# Substitutions in a nanobody against a TrkA RCK C-terminal domain

The target was the RCK C-terminal domain of the Trk system potassium uptake protein TrkA homolog from Archaeoglobus fulgidus.

Target sequence: MRIETLAEIEGTAVVEVVVRNTRLVGKALKDLPLPKDAIIGAIVRGNECLIPRGDTTIEYEDRLLVFAKWDEIEKIEEIFR

Starting nanobody, numbered sequentially rather than by an antibody scheme: QVQLVESGGGLVQAGDSLRLSCAASGRTFSVYAYGWFRQALGKEREFVAVIRAIGGSTYYTDSVKGRFTISRDNAKNTVYLQMNSLKPEDTAVYYCARGKGGGPLSEYSVSDVDYWGQGTQVTVSS

In silico complex, binder last:
């Protein structure tokens, strides 16, 4: 499982996490078990960058751009592993 | 609950080299900055080197520039400190540290650290 930091802003990380958890494939973003303050701001799928909505579904090996607090990073990694 | 385990310390002669390793537990190694601090007997713990998560940039305290090199291997969850041309004044317990975030651009203070290793002794004799 790969997770990388792309940016940080005062106590908040912007991370890219790869979707490897097959139980989540096909779920809408609104139905994901994300921490309360975490937001998925973009999905990189192949060569495209999608600006998602709550009903957007995720696919295997999508790269999710997630805004989250540093103390939630371990949980986010676990969700998508 | 990240654990940091240092290894590679020992007793060496002035002019020798040592490589310290720090194995980090968990699956988020690549997200954080890592650094090395050291503490000589009777002194406060001081910054030695840091490697950032973003861009992999490195920063060193002045007394070790050109002699020490920090590096990381994200595949092995390991941080290294290559110490060349060792001097007696490098004698200290060396601590691996994980930053609270991706790391500062230039200086890394104890207040930026959320996990410490147990330390490894480096002793450099004349």
């Amino acid at each position: 499982m790969r997770i990388e930091t792309l940016a940080e802003i005062e106590g908040t990380a912007v991370v890219e996490v790869v979707v490897r958890n097959t139980r989540l494939v096909g779920k809408a973003l609104k139905d994901l078990p994300l921490p309360k303050d975490a937001i998925i701001g973009a999905i990189v799928r192949g060569n495209e960058c999608l600006i998602p909505r709550g009903d957007t579904t995720i696919e295997y090996e999508d790269r999710l751009l997630v805004f989250a607090k540093w103390d939630e990073i371990e949980k986010i990694e676990e969700i998508f592993r | 609950q990240v654990q940091l385990v240092e290894s590679g310390g020992g007793l060496v002669q002035a002019g020798d080299s040592l490589r310290l390793s720090c194995a980090a537990s968990g699956r988020t190694f690549s997200v954080y900055a890592y650094g090395w601090f050291r503490q000589a007997l009777g002194k406060e713990r001081e910054f030695v080197a840091v490697i950032r998560a973003i861009g992999g940039s490195t920063y060193y305290t002045d007394s070790v520039k050109g002699r020490f090199t920090i590096s990381r291997d994200n595949a092995k969850n390991t941080v290294y400190l290559q110490m060349n041309s060792l001097k007696p004044e490098d004698t200290a317990v060396y601590y691996c540290a994980r930053g609270k975030g991706g790391g500062p651009l230039s200086e890394y203070s104890v207040s930026d650290v959320d996990y410490w290793g147990q330390g490894t002794q480096v002793t450099v004799s004349s």

All structures and outcomes here were computed predictions, and none was confirmed by experiment.

## Glutamate 107 to aspartate

The first design changed glutamate 107 to aspartate in the binder's CDR3, where Glu107 had no steady contact with the target. The substitution was predicted to be neutral, so the starting nanobody remained the incumbent, the best design so far. Asp107 made no steady contact either, and shortening an acidic side chain outside the interface probably changed little.

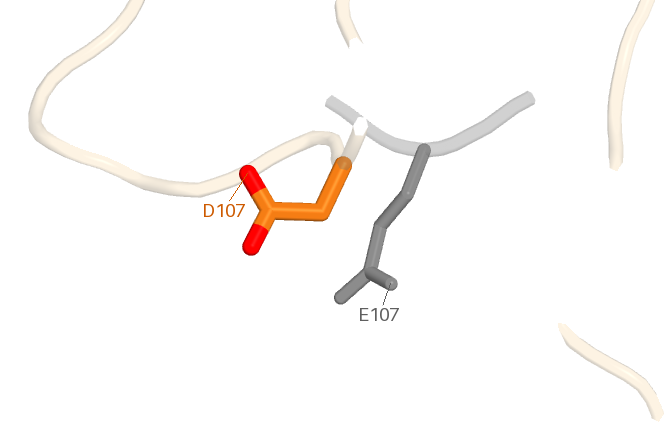
Glutamate 107 to aspartate, with the old binder overlaid on the new pose, the old side chain in gray, the new in orange, and no target residue (blue in these close-ups) near enough to draw. Only one of the repeated predictions is pictured each time, with dashes for its possible hydrogen bonds; only those that persist from model to model count as bonds in the text.

## Threonine 28 to asparagine, arginine 98 to phenylalanine

Binder Thr28, in CDR1, hydrogen-bonded to target Glu74 and lay against both Glu74 and Glu77. Binder Arg98, in CDR3, formed a salt bridge with the same Glu74. Changing threonine 28 to asparagine and arginine 98 to phenylalanine was predicted to diminish binding, and the incumbent stayed.

The variant could not be placed reliably on the target. Phenylalanine cannot pair with a carboxylate, and asparagine has a different reach from threonine, so either substitution could have disturbed the grip on Glu74.

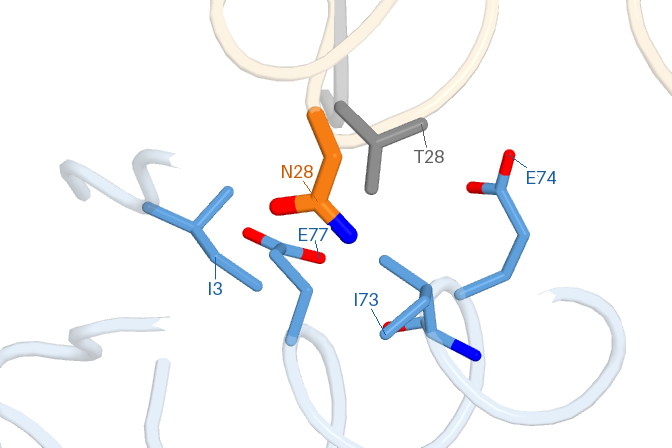
Threonine 28 to asparagine, overlaid on the earlier pose beside target Ile3, Ile73, Glu74 and Glu77.

## Threonine 28 to methionine, isoleucine 54 to tryptophan, glycine 103 to tyrosine

This design changed threonine 28 to methionine, isoleucine 54 to tryptophan and glycine 103 to tyrosine. Besides the Thr28 contacts, it involved CDR2, where Ile54 rested on the target's strand at Thr5, Leu6 and Ala7, and CDR3, where Gly103 grazed target Glu8.

The result was a predicted loss, and the design was dropped. Its binding position was uncertain. Methionine lacks the hydroxyl that bonded to Glu74, and the large rings may have crowded the strand, but these effects could not be separated.

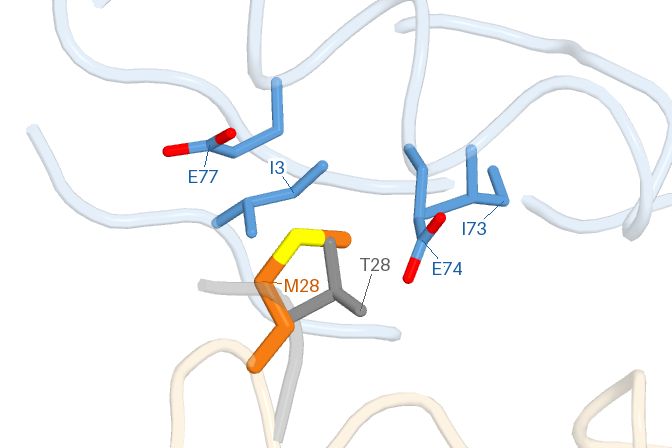
Threonine 28 to methionine, near target Ile3, Ile73, Glu74 and Glu77.

## Threonine 28 to serine, glycine 103 to serine, valine 110 to isoleucine

Next came threonine 28 to serine, glycine 103 to serine and valine 110 to isoleucine. Thr28 met the target's helical glutamates, Gly103 skimmed its Glu8, and Val110 in CDR3 had no steady partner. The combination was predicted to be harmful and was not kept.

No dependable pose emerged. Serine retains threonine's hydroxyl but lacks its methyl group, so packing at position 28 may have mattered alongside hydrogen bonding. Losing the backbone freedom of Gly103 was another possible cause.

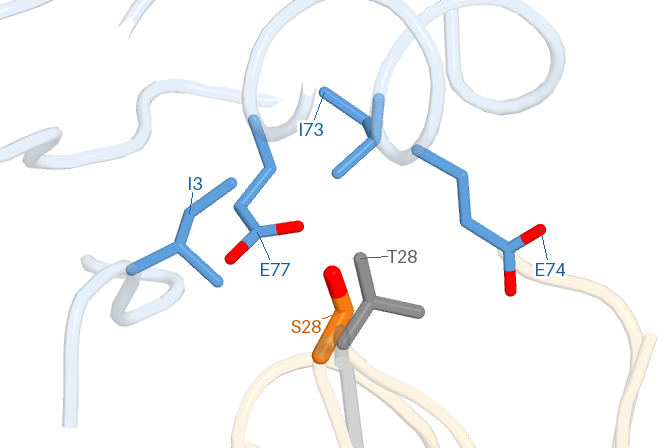
Threonine 28 to serine, with target Ile3, Ile73, Glu74 and Glu77.

## Serine 30 to asparagine, tyrosine 32 to phenylalanine

In CDR1, Ser30 hydrogen-bonded to the backbone of target Ile3, while Tyr32 leaned on target Trp70 and hydrogen-bonded to its backbone. Changing serine 30 to asparagine and tyrosine 32 to phenylalanine was predicted to boost binding, and this design became the incumbent.

Both hydrogen bonds disappeared. Asn30 instead touched target Met1, and Phe32 settled against Trp70, Ile73 and Glu74 on the target's helix. A ring without a hydroxyl may have fitted that partly hydrophobic surface better, although neither substitution was tested alone.

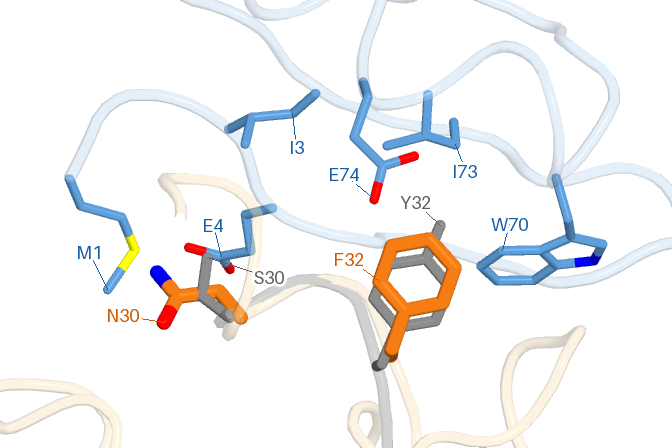
Tyrosine 32 to phenylalanine and serine 30 to asparagine, among target Met1, Ile3, Glu4, Trp70, Ile73 and Glu74.

## Asparagine 30 to arginine, phenylalanine 32 to alanine

The same positions changed again, asparagine 30 to arginine and phenylalanine 32 to alanine, replacing the side chains that touched target Met1 and the helix around Trp70. A large predicted loss followed, leaving the incumbent in place.

The complex had no trustworthy arrangement. Alanine probably left a gap where the ring had covered Trp70 and Ile73, and a long, charged arginine may also have fitted poorly beside Met1.

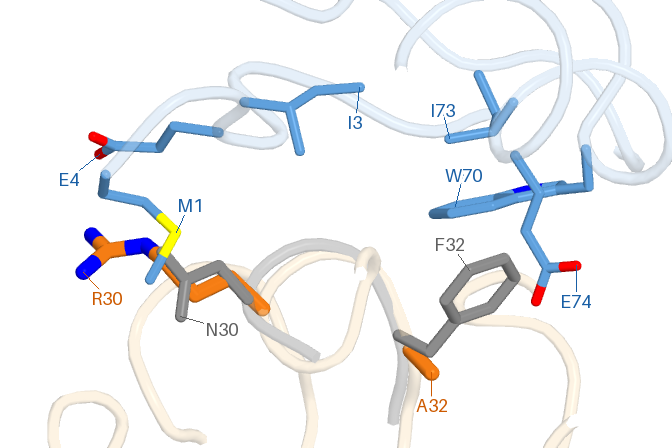
Asparagine 30 to arginine and phenylalanine 32 to alanine, with target Met1, Ile3, Glu4, Trp70, Ile73 and Glu74.

## Arginine 52 to tyrosine, arginine 98 to lysine

In the incumbent, Arg52 of CDR2 formed a salt bridge with target Glu8, and Arg98 formed one with target Glu74. Changing arginine 52 to tyrosine and arginine 98 to lysine was predicted to be deleterious, and the pair was discarded.

Tyr52 found no steady partner, and Lys98 only brushed Glu74. Binder Phe32 also lost touch with Glu74, while Asn30 gained a hydrogen bond to the backbone of target Ile3. The missing salt bridges plausibly accounted for the loss. Lysine kept the positive charge, but it is shorter than arginine and lacks the flat guanidinium group that pairs well with a carboxylate.

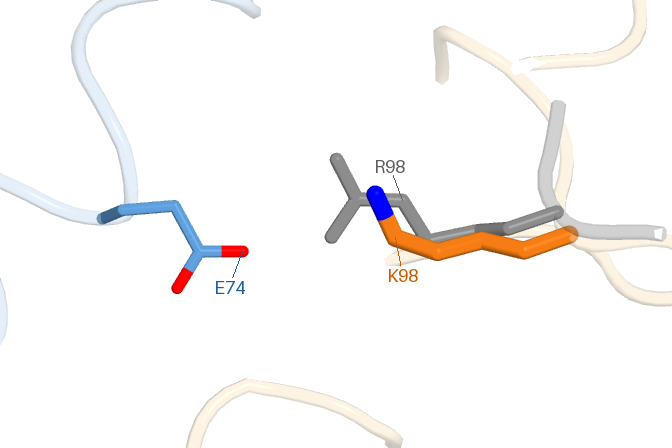
Arginine 98 to lysine, beside target Glu74.

## Glycine 102 to alanine

Gly102 in CDR3 made only glancing contact with target Glu8 and Trp70. On its own, changing glycine 102 to alanine was predicted to be beneficial, giving a new incumbent.

Ala102 packed against Trp70. Its methyl group likely supplied nonpolar contact with the indole ring and may have steadied a glycine-rich loop. The gain came even though binder Phe32 lost contact with Glu74 and Arg52 lost its salt bridge to Glu8, suggesting that this bridge was dispensable.

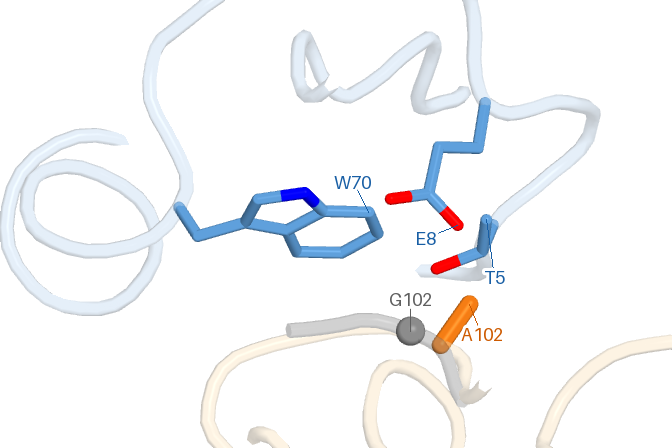
Glycine 102 to alanine, near target Thr5, Glu8 and Trp70.

## Arginine 27 to tyrosine, glycine 56 to aspartate, glycine 101 to serine

Arg27 in CDR1 lay against target Glu77 and Arg81, with its positive charge close to those of target Arg2 and Arg81. Gly56 in CDR2 had no steady contact, and Gly101 in CDR3 just reached target Trp70. Changing arginine 27 to tyrosine, glycine 56 to aspartate and glycine 101 to serine produced a predicted gain, and all three were carried forward.

Tyr27 kept the packing on Glu77 and Arg81 without the like charge. Ser101 pressed against Trp70, binder Ala102 added contact with target Thr5, and Asp56 had no steady partner. Reduced repulsion and fuller coverage of Trp70 were both plausible contributors.

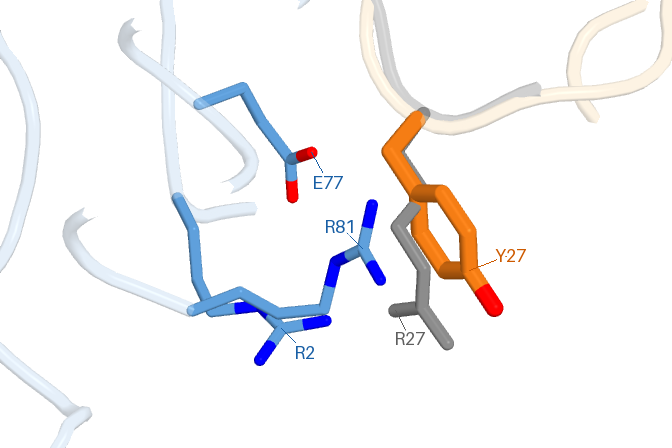
Arginine 27 to tyrosine, with target Arg2, Glu77 and Arg81.

## Tyrosine 27 to aspartate, lysine 100 to leucine

Binder Tyr27 covered target Glu77 and Arg81, and Lys100 in CDR3 lightly touched target Trp70. Changing tyrosine 27 to aspartate and lysine 100 to leucine was predicted to diminish binding sharply, so the incumbent stood.

The variant lacked a convincing pose. Aspartate might seem suited to the nearby arginines, but it would offer little packing surface and put a negative charge near Glu77. Both substitutions also made the binder more negative against an acidic target, and the share due to Leu100 was unknown.

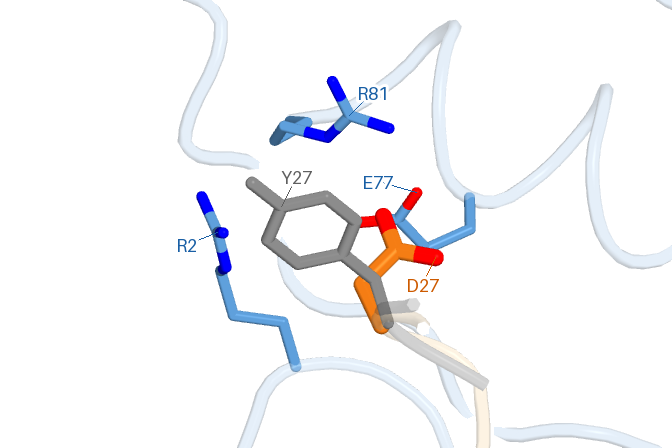
Tyrosine 27 to aspartate, overlaid on the earlier pose near target Arg2, Glu77 and Arg81.

## Asparagine 30 to arginine, valine 31 to isoleucine, phenylalanine 32 to alanine

This design changed asparagine 30 to arginine, valine 31 to isoleucine and phenylalanine 32 to alanine. Asn30 touched target Met1 and Glu4, and Phe32 covered target Trp70 and Ile73. Between them, Val31 nestled among target Ile3, Glu4, Trp70 and Ile73, with a backbone hydrogen bond to Thr5.

The set was predicted to be strongly deleterious and was rejected. Its placement was unresolved. Because Arg30 and Ala32 had already brought a large loss together, the result said little about whether isoleucine could fit at position 31.

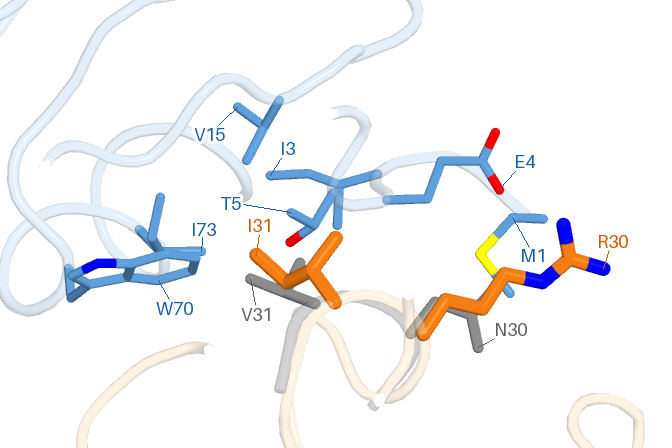
Valine 31 to isoleucine and asparagine 30 to arginine, overlaid on the earlier pose with target Met1, Ile3, Glu4, Thr5, Val15, Trp70 and Ile73.

## Aspartate 112 to serine

Asp112 in CDR3 had no steady contact with the target. Changing aspartate 112 to serine was predicted to be harmless but no improvement, and the incumbent was retained. Ser112 also stayed clear of the interface, which probably explained why removing the charge mattered so little.

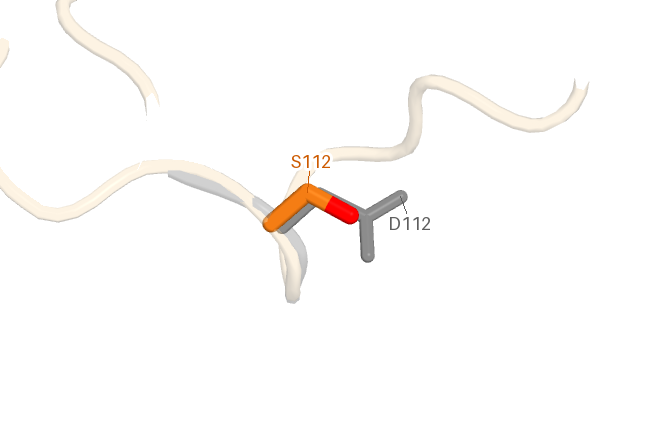
Aspartate 112 to serine, with no target residue close enough to draw.

## Alanine 102 to glycine

Changing alanine 102 to glycine removed the binder methyl group that sat against target Thr5 and Trp70. The reversion was predicted to be harmful, so alanine stayed. Gly102 kept only a faint contact with Trp70. With the position now tested alone in both directions, the methyl group's contribution was well supported, most likely through packing.

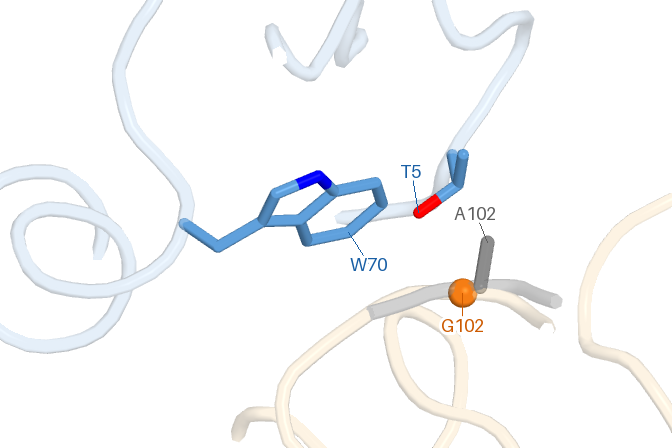
Alanine 102 to glycine, beside target Thr5 and Trp70.

## Arginine 98 to methionine, serine 101 to aspartate

Binder Arg98 held the salt bridge to target Glu74, and Ser101 rested on target Trp70. Changing arginine 98 to methionine and serine 101 to aspartate gave a severe predicted loss, and neither was kept.

No reliable complex was obtained. Methionine cannot form the bridge, and aspartate would bring a negative charge against Trp70 and toward target Glu8. Every design that replaced Arg98 lost ground, though each also carried another substitution.

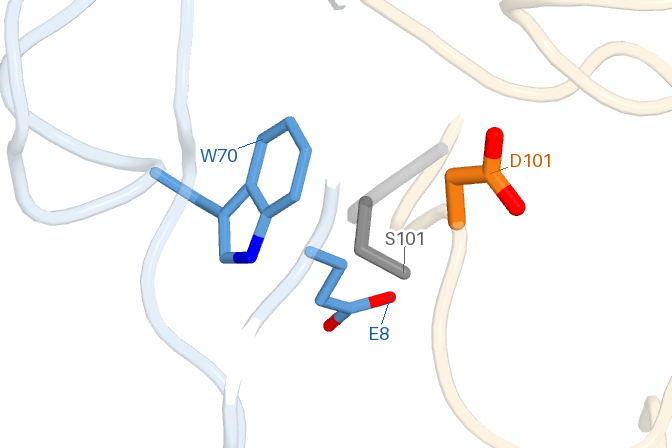
Serine 101 to aspartate, overlaid on the earlier pose with target Glu8 and Trp70.

## Glycine 26 to threonine, arginine 52 to glycine

Neither Gly26 in CDR1 nor, by this stage, Arg52 in CDR2 contacted the target steadily. Changing glycine 26 to threonine and arginine 52 to glycine was predicted to be helpful, and the design took over as incumbent. Thr26 and Gly52 made no steady contacts either, so the interface did not explain the gain. An indirect effect on loop shape was possible.

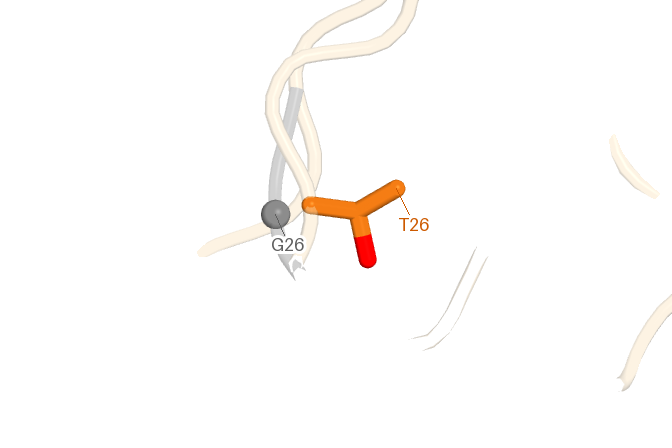
Glycine 26 to threonine, with no target residue within drawing distance.

## Serine 101 to threonine

Binder Ser101 lay against target Trp70. Changing serine 101 to threonine was predicted to be neutral, and serine was kept. Thr101 met the same tryptophan, suggesting that the site accepted either small, uncharged side chain and gained little from the extra methyl group.

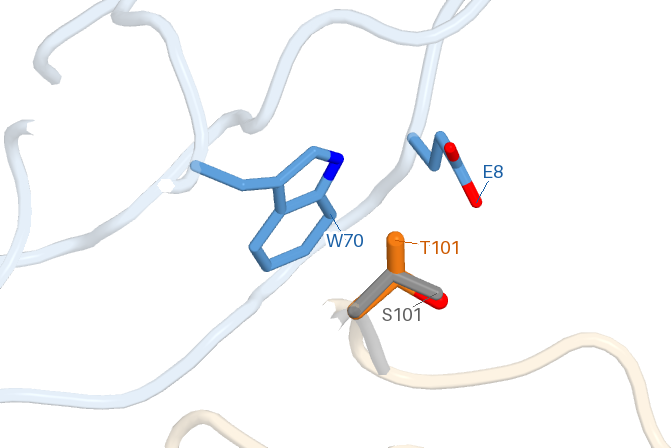
Serine 101 to threonine, near target Glu8 and Trp70.

## The best design and what the target favored

The best design carried Thr26, Tyr27, Asn30, Phe32, Gly52, Asp56, Ser101 and Ala102. It had a confidently modelled interface and was predicted to bind far better than the starting nanobody.

Its sequence: QVQLVESGGGLVQAGDSLRLSCAASTYTFNVFAYGWFRQALGKEREFVAVIGAIGDSTYYTDSVKGRFTISRDNAKNTVYLQMNSLKPEDTAVYYCARGKSAGPLSEYSVSDVDYWGQGTQVTVSS

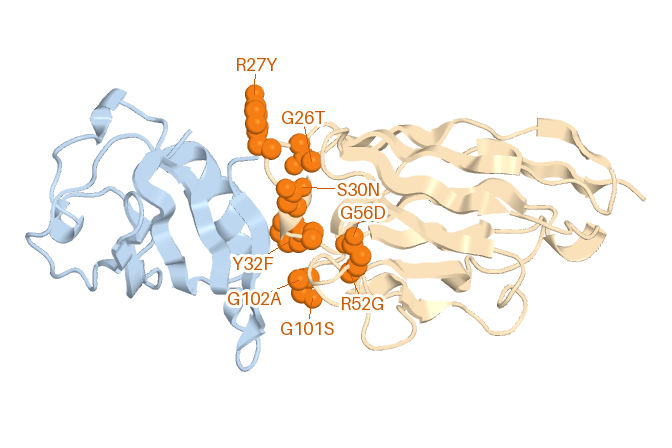
The whole final complex, with the target in pale blue, the binder in pale orange and side chains that differ from the start as orange spheres.

The predictions favored close, uncharged packing around target Trp70. In the binder, this meant phenylalanine at 32 against Trp70 and Ile73, serine or threonine at 101, and alanine at 102, the best-isolated improvement. Binder Val31 spanned the target's strand and helix, while Ile54 covered target Thr5 and Ala7 and Asn30 met Met1 and Glu4.

At target Glu74, the favored designs kept a salt bridge from binder Arg98 and a hydrogen bond from Thr28. Beside target Glu77 and Arg81, they carried a neutral aromatic residue at 27. A salt bridge to target Glu8 appeared unnecessary.

The predictions argued against glycine at binder position 102. Less certainly, because these substitutions came in combinations, they disfavored replacing Thr28 or Arg98, pairing arginine at 30 with alanine at 32, placing aspartate at 27 or 101, and adding large rings at 54 and 103. Substitutions at 107 and 112, outside the interface, made little predicted difference.